The target was glutathione S-transferase from the Terrabacteria group.

Target sequence: MIFVHAVLRTEWESAMLNGVYKGPTLETEGFIHCSPIHKIVPVANDNFQGVHGLILLCIEASKVKAEVRWEDLYNEGSEYPHIYGELNFDAVVKTVAFEPNVDGGFSLPPELAEMQ

Starting nanobody, numbered sequentially along the chain: EVQLVESGGGLVQPGRSLTLSCAASGFHFITRDMGWYRQAPGKQRELVAAIIAGRIHYADSVKGRFTISRDNAKNSIYLQMNSLRPEDTALYYCARLNFYIGNTPDVWGQGTQVTVSS

The two are predicted to dock like this:
């Protein structure tokens, strides 16, 4: 099963050089926020309107070493995968460019449509 | 067109109470974490209280005296401030938080002044 995590390309490249990826909330919330593929466009429109330079990490759930919990912490009606620990690099099976459209909103990259 | 509008500030005597309100518009409120910050004269803006994924966090200086609450039906958060002290004097800001940047504010209100003085 594949789920995704949005990150700036520069932050991901820095993590690869430093040997660890923690994301922006691991220390403050205790987990890395992720999304099922079918939810990434609404999430991006809510959180990344007009932001350039993003990539999606395509994560194989069975390869993640830390605990993965599927939770609806906001009671909005959908569960999201949360990684409770550092993300091991070998769980990332693909990275995909994730740029906004001209209007600042996002569309699902074609590479991900085949993964559903 | 995202807006946060604070209200309820004023001048009060030490030991009294105030309730601050923040009305939000222009975004999907239920899925966004929210918080209250304050800035005293000559100091940096600091977190007072936040609701993050339904969990409530307080600065140590206000624990037991302040209560944050959230009403999703009214797109609003509130700060009940009891036992006010002169050191609580500050400009109080409502903020929308973004978990992709470490639960730091991505939108601010204009602020409402709270002055605690005899």
């Amino acid at each position: 099963m594949i789920f995704v995590h949005a990150v700036l390309r520069t932050e991901w490249e820095s993590a690869m050089l430093n040997g660890v990826y923690k994301g922006p909330t691991l220390e403050t919330e205790g987990f890395i926020h992720c999304s099922p593929i079918h939810k990434i466009v609404p999430v991006a429109n809510d959180n990344f309107q007009g932001v350039h330079g993003l990539i999606l990490l395509c994560i194989e759930a069975s390869k993640v070493k830390a605990e993965v919990r599927w939770e609806d912490l906001y009671n909005e009606g959908s569960e999201y995968p949360h990684i409770y620990g550092e993300l091991n690099f070998d769980a990332v099976v693909k990275t995909v460019a994730f740029e906004p459209n001209v209007d600042g909103g996002f569309s699902l990259p074609p590479e991900l449509a085949e993964m559903q | 067109e995202v807006q946060l509008v604070e209200s309820g500030g004023g001048l009060v005597q030490p030991g009294r109470s105030l309730t601050l309100s923040c009305a939000a518009s222009g975004f999907h409120f239920i899925t966004r974490d929210m918080g209250w910050y304050r800035q005293a004269p000559g100091k940096q803006r600091e977190l007072v209280a936040a609701i993050i994924a339904g969990r409530i966090h307080y600065a140590d200086s206000v624990k037991g005296r302040f209560t944050i609450s959230r009403d999703n039906a009214k797109n609003s958060i509130y700060l009940q401030m009891n036992s006010l002290r002169p050191e609580d004097t500050a400009l109080y800001y409502c903020a929308r938080l973004n978990f992709y940047i470490g639960n730091t504010p991505d939108v601010w209100g204009q602020g409402t002044q709270v002055t605690v003085s005899s």

All structures, and every verdict on whether a mutation helped, hurt or left binding alone, were computed rather than measured.

The first candidate carried D33T in the binder's CDR1, where Asp33 had hydrogen-bonded to the target's Tyr74 and rested against it. Adding D33T was predicted to make binding weaker, so the starting design remained the running best. Thr33 could not be placed reliably. Threonine has a hydroxyl, but it is uncharged and branches close to the backbone, so it probably could not reproduce the bond that the carboxylate made.

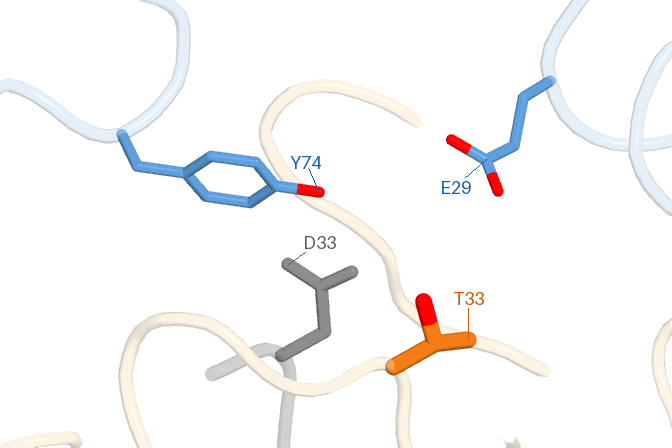
Close-up of D33T, with the old side chain in gray, the new one in orange, and target residues Glu29 and Tyr74 in blue. Each close-up shows one of several predicted models, with close polar atoms joined by dashes; the text follows the consensus of the predictions, so the two can differ.

Next came G54R in CDR2, at a glycine that had no consistent contact with the target. Following this mutation, the nanobody was modelled to bind more strongly, and it became the running best. Arg54 hydrogen-bonded to the backbone of the target's Asp72 and lay against Leu73. The likely advantage was reach: arginine can donate a hydrogen bond to a distant carbonyl while its aliphatic stem covers a hydrophobic neighbour.

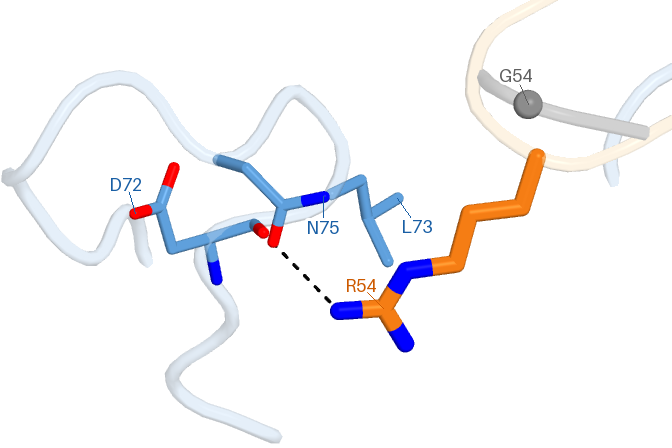
The G54R mutation beside target residues Asp72, Leu73 and Asn75.

R32W changed the CDR1 arginine that had hydrogen-bonded to the backbone of the target's Asp46. The mutation severely compromised predicted affinity and was dropped. No dependable pose emerged for Trp32. A rigid, bulky indole would plausibly struggle to deliver a hydrogen bond to the spot that a flexible arginine had reached.

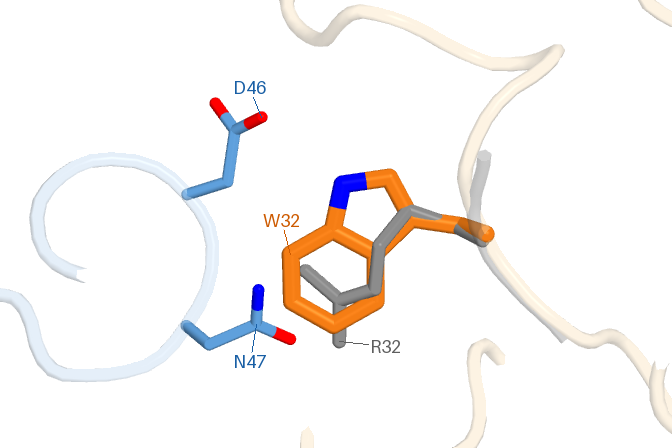
The R32W variant laid onto the earlier design's pose, near target residues Asp46 and Asn47.

In CDR3, N98I replaced an asparagine that had formed a hydrogen bond with the backbone of the target's Asn47. This one was worth a look because it greatly impaired computed binding, and Asn98 stayed. The position of Ile98 was uncertain. An isoleucine side chain cannot hydrogen-bond, so the swap may have left a polar backbone group on the target without a partner.

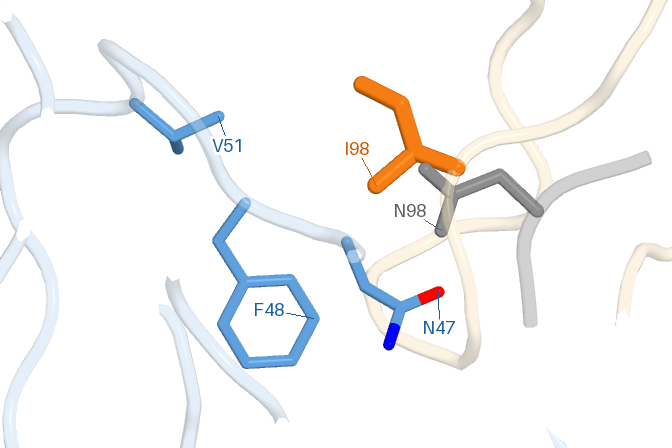
The N98I site with target residues Asn47, Phe48 and Val51.

T31V altered a CDR1 threonine that had sat against the target's Glu76. The variant was predicted to associate with the target more readily than the running best, and it took over that role. Val31 kept the Glu76 contact and also touched the target's Asp46. Elsewhere, binder His28 settled against Asp46, while binder Arg54 and Asn103 gained hydrogen bonds to the target's Asn75 and Thr28, respectively. Valine is nearly the same shape as threonine, with a methyl in place of the hydroxyl, so a small improvement in packing may have seated the neighbouring loops better too.

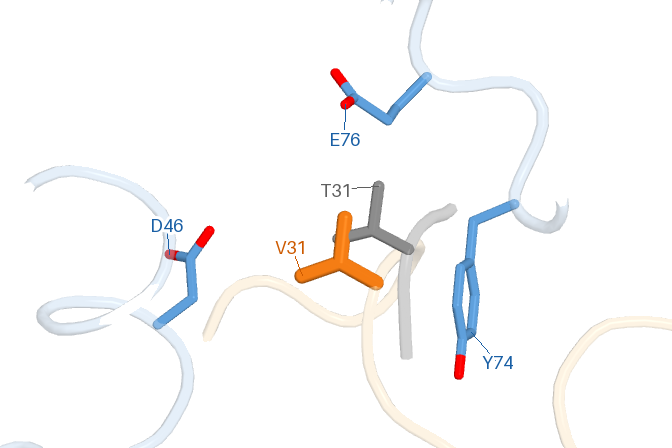
The T31V mutation among target residues Asp46, Tyr74 and Glu76.

The next candidate, F99R, exchanged a CDR3 phenylalanine that had leaned on the target's His33 and Asn47. With F99R, computed binding came out about equal to the running best, which was left unchanged. Arg99 lay against His33 and Tyr74 of the target and hydrogen-bonded to Asn47 and Tyr74, but binder Asn103 lost its bond to target Thr28. The gains and losses may simply have cancelled.

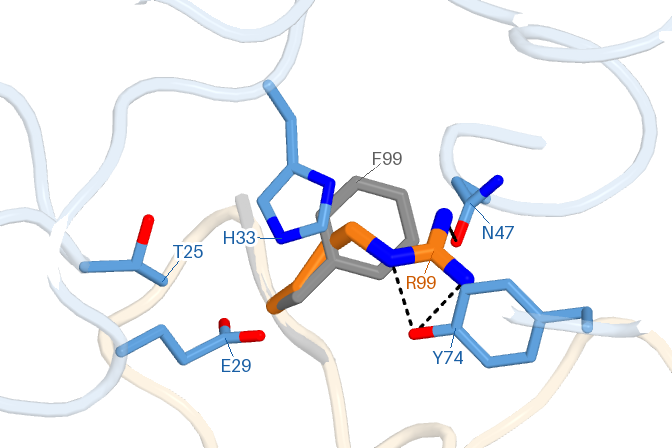
Close-up of F99R with target residues Thr25, Glu29, His33, Asn47 and Tyr74.

I30S and V31T were then tried together in CDR1. Ile30 had only grazed the target's Tyr74 and Asn75, while Val31 had contacted Asp46 and Glu76. Adding the pair was expected to weaken binding, and neither was kept. Ser30 just brushed Tyr74, and Thr31 retained Glu76 but gave up Asp46. Since V31T undid an earlier favourable mutation, it probably explained at least part of the loss; the effect of I30S was not separated out.

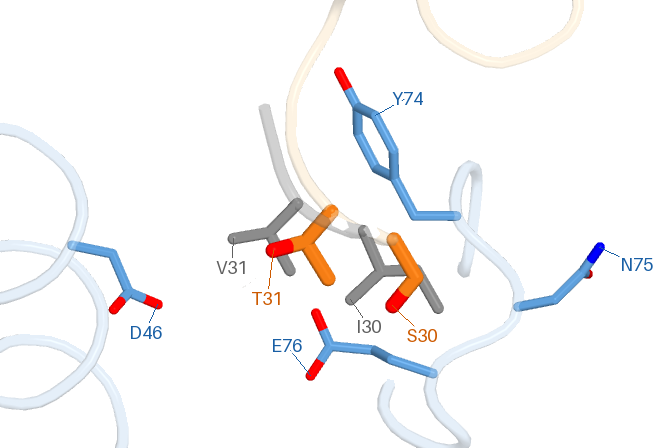
The I30S and V31T mutations with target residues Asp46, Tyr74, Asn75 and Glu76.

Y100L replaced the CDR3 tyrosine that had nestled against the target's Ala6, His33, Val43 and Phe48. Following Y100L, the binder held the target more strongly in the prediction, and this became the running best. Leu100 contacted the target's Phe48 and Leu54, and binder Arg32 now touched and hydrogen-bonded to target Asn47. This patch of the target is largely nonpolar, and a compact, branched side chain probably fitted it better than a long, flat ring.

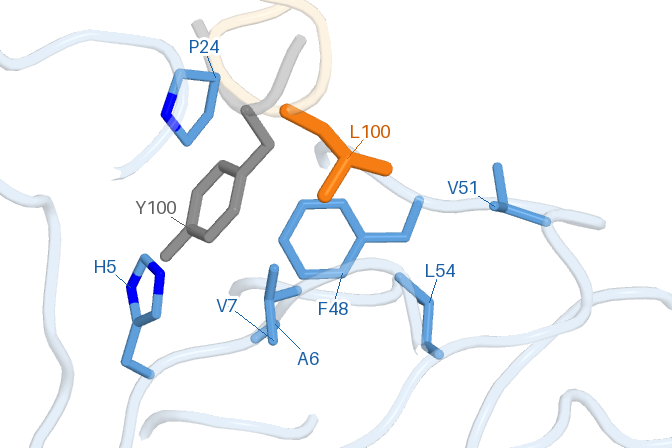
The Y100L mutation with nearby target residues, including Ala6, Val7, Phe48, Val51 and Leu54.

A53S added a hydroxyl to the CDR2 alanine that had rested on the target's Leu73 and Tyr74. The mutation left predicted affinity essentially intact, and Ala53 was retained. Ser53 touched the same residues and made no new hydrogen bond. Either small side chain apparently fitted, with nothing gained from the extra polarity.

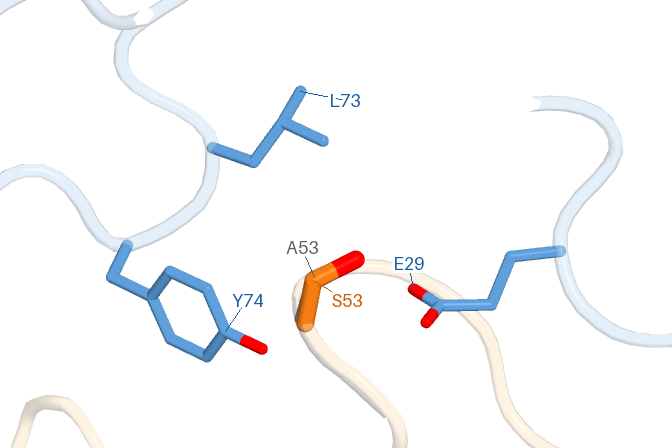
The A53S site beside target residues Glu29, Leu73 and Tyr74.

L100G removed the CDR3 side chain that had been in contact with the target's Phe48 and Leu54. It deserved attention for sharply impairing modelled binding, and it was not carried forward. Gly100 had no trustworthy placement. Glycine would leave the hydrophobic patch uncovered and make the loop more flexible, and either effect could have contributed.

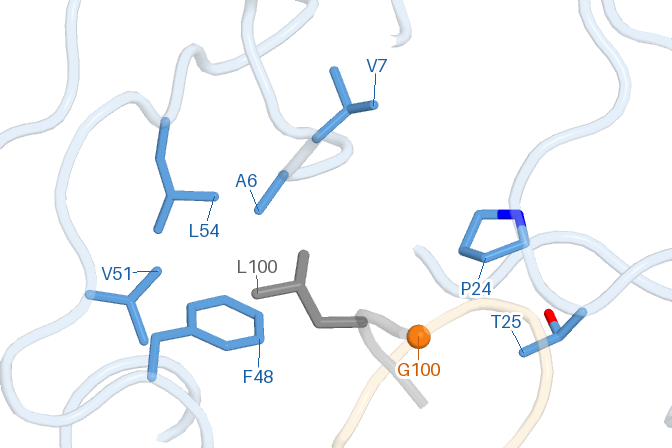
The L100G variant laid onto the earlier design's pose, with target residues including Val7, Phe48, Val51 and Leu54.

D33L returned to the CDR1 aspartate, which still touched and hydrogen-bonded to the target's Tyr74 but also sat near the like charge of target Glu29. This variant was predicted to associate far less readily than the running best, so Asp33 stayed. The model could not settle on a position for Leu33. Taken with the threonine result, this suggested that the carboxylate's bond to Tyr74 was worth more than any relief from charge repulsion.

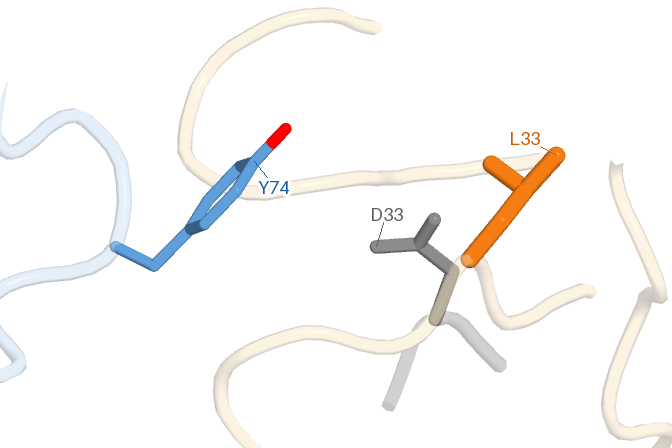
Close-up of D33L with the target's Tyr74.

Another candidate combined D33F in CDR1 with R54L in CDR2. Asp33 had been bonded to the target's Tyr74, close to Glu29, and Arg54 had engaged the target's Asp72 backbone and Leu73. With both mutations, computed binding came out much weaker than for the running best, and the pair was discarded. Neither new side chain could be located with confidence. Both swaps removed hydrogen-bonding groups, which was a plausible cause, but their shares of the loss could not be told apart.

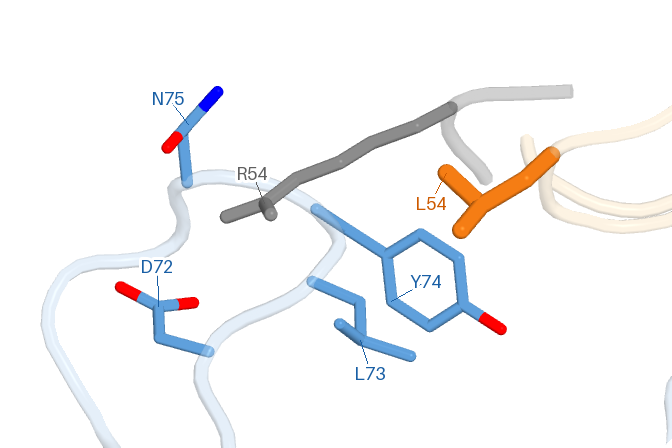
The R54L mutation with target residues Asp72, Leu73, Tyr74 and Asn75.

F99R and I101F were paired in CDR3. Phe99 had been lying against the target's His33, Asn47 and Phe48, whereas Ile101 had made only glancing contact with Pro24. Adding both was predicted to make binding tighter, and both entered the running best. Arg99 touched His33, Phe101 reached the target's Leu8, and binder Leu100 picked up target Val51, although binder Arg32 lost its hydrogen bond to Asn47. The larger ring at 101 may have extended the hydrophobic contact. F99R alone had been neutral, but that was with Tyr100 next door, so the gain could not be assigned to I101F alone.

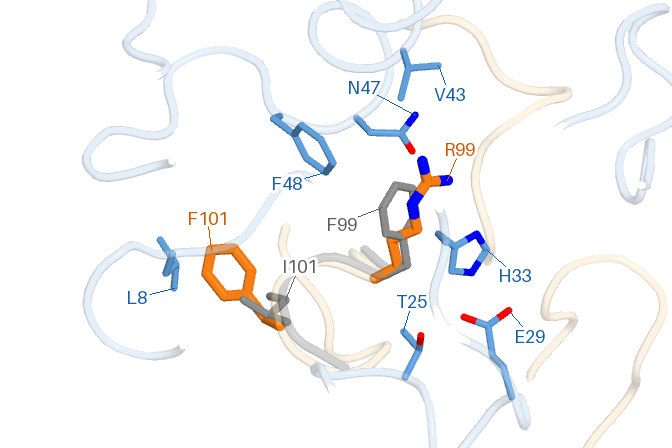
The F99R and I101F mutations with target residues including Leu8, His33, Asn47 and Phe48.

R99Y then changed that CDR3 arginine, which had rested on the target's His33. Following R99Y, the binder was expected to bind about as strongly as before, and Arg99 was kept. Tyr99 contacted the target's His33, Asn47 and Phe48, binder Arg32 regained its bond to Asn47, and binder Phe101 touched target Val51. These added contacts brought no clear benefit. Position 99 seemed to accept large side chains of quite different chemistry.

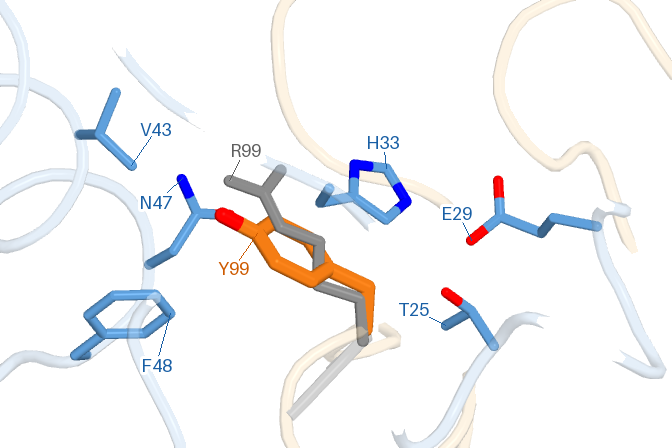
Close-up of R99Y with target residues including His33, Val43, Asn47 and Phe48.

L100F swapped the CDR3 leucine that by then sat among the target's Val7, Phe48, Val51 and Leu54. The mutation badly compromised predicted affinity, and Leu100 remained. Phe100 instead contacted the target's His33, Val43, Asn47 and Phe48, much as tyrosine had. Binder Arg99 gained contact with target Tyr74, and binder Phe101 with Phe48. However, binder Asn103 lost its hydrogen bonds to the target's Thr28 and Glu29, and binder Asp33 no longer lay near Glu29. An aromatic ring apparently could not occupy the leucine's niche, and here it may have shifted the rest of the interface.

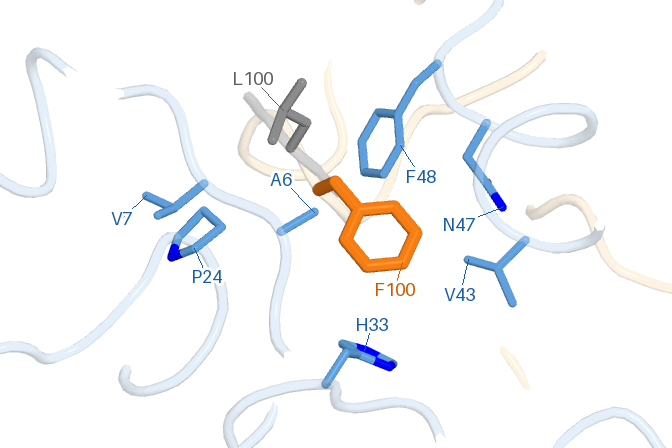
The L100F mutation with target residues including Val7, His33, Val43, Asn47 and Phe48.

R99T put a threonine in place of the CDR3 arginine that had contacted the target's His33. It was informative because it impaired computed binding, leaving the running best as it was. Thr99 touched the target's Thr25 and His33. Binder Arg32 gained a hydrogen bond to target Asn47, and binder Arg54 to the backbone of target Leu73, but binder Phe101 came away from Leu8. A short, beta-branched residue may have supported the loop less well than phenylalanine, arginine or tyrosine, though the contacts alone did not settle this.

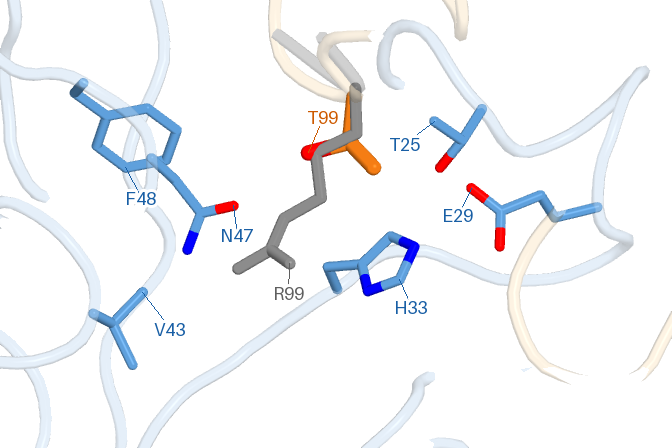
The R99T site with target residues including Thr25, Glu29, His33 and Asn47.

The best design overall was the candidate that added F99R and I101F to G54R, T31V and Y100L. It was predicted to bind far better than the starting nanobody, and its interface was modelled with confidence.

Final sequence: EVQLVESGGGLVQPGRSLTLSCAASGFHFIVRDMGWYRQAPGKQRELVAAIIARRIHYADSVKGRFTISRDNAKNSIYLQMNSLRPEDTALYYCARLNRLFGNTPDVWGQGTQVTVSS

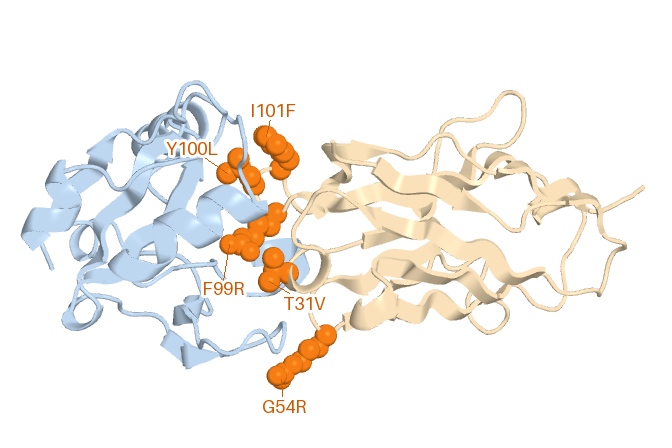
The whole final complex, with the target in pale blue, the binder in pale orange, and the side chains that differ from the start as orange spheres.

Overall, the predictions favored a binder that combined a well-fitted hydrophobic CDR3 with specific hydrogen bonds around it. Leucine was the best residue tried at binder position 100, where it met the target's Val7, Phe48, Val51 and Leu54. Beside it, Phe101 covered target Leu8, and position 99 did best with a large side chain against target His33. Valine was preferred to threonine at 31, next to the target's Asp46 and Glu76, and either alanine or serine served at 53.

On the polar side, the predictions favored binder Asp33 for the target's Tyr74, along with binder Arg32, Arg54 and Asn98 for the target backbone at Asp46, Asp72 and Asn47, respectively. Binder His28 also engaged target Asp46, and binder Ile52, Arg55 and Asn103 gathered around target Glu29, though none of those was varied. The changes to avoid, going by predicted binding, were hydrophobic replacements at 32, 33 or 98, threonine at 33 or 99, and either glycine or an aromatic ring at 100.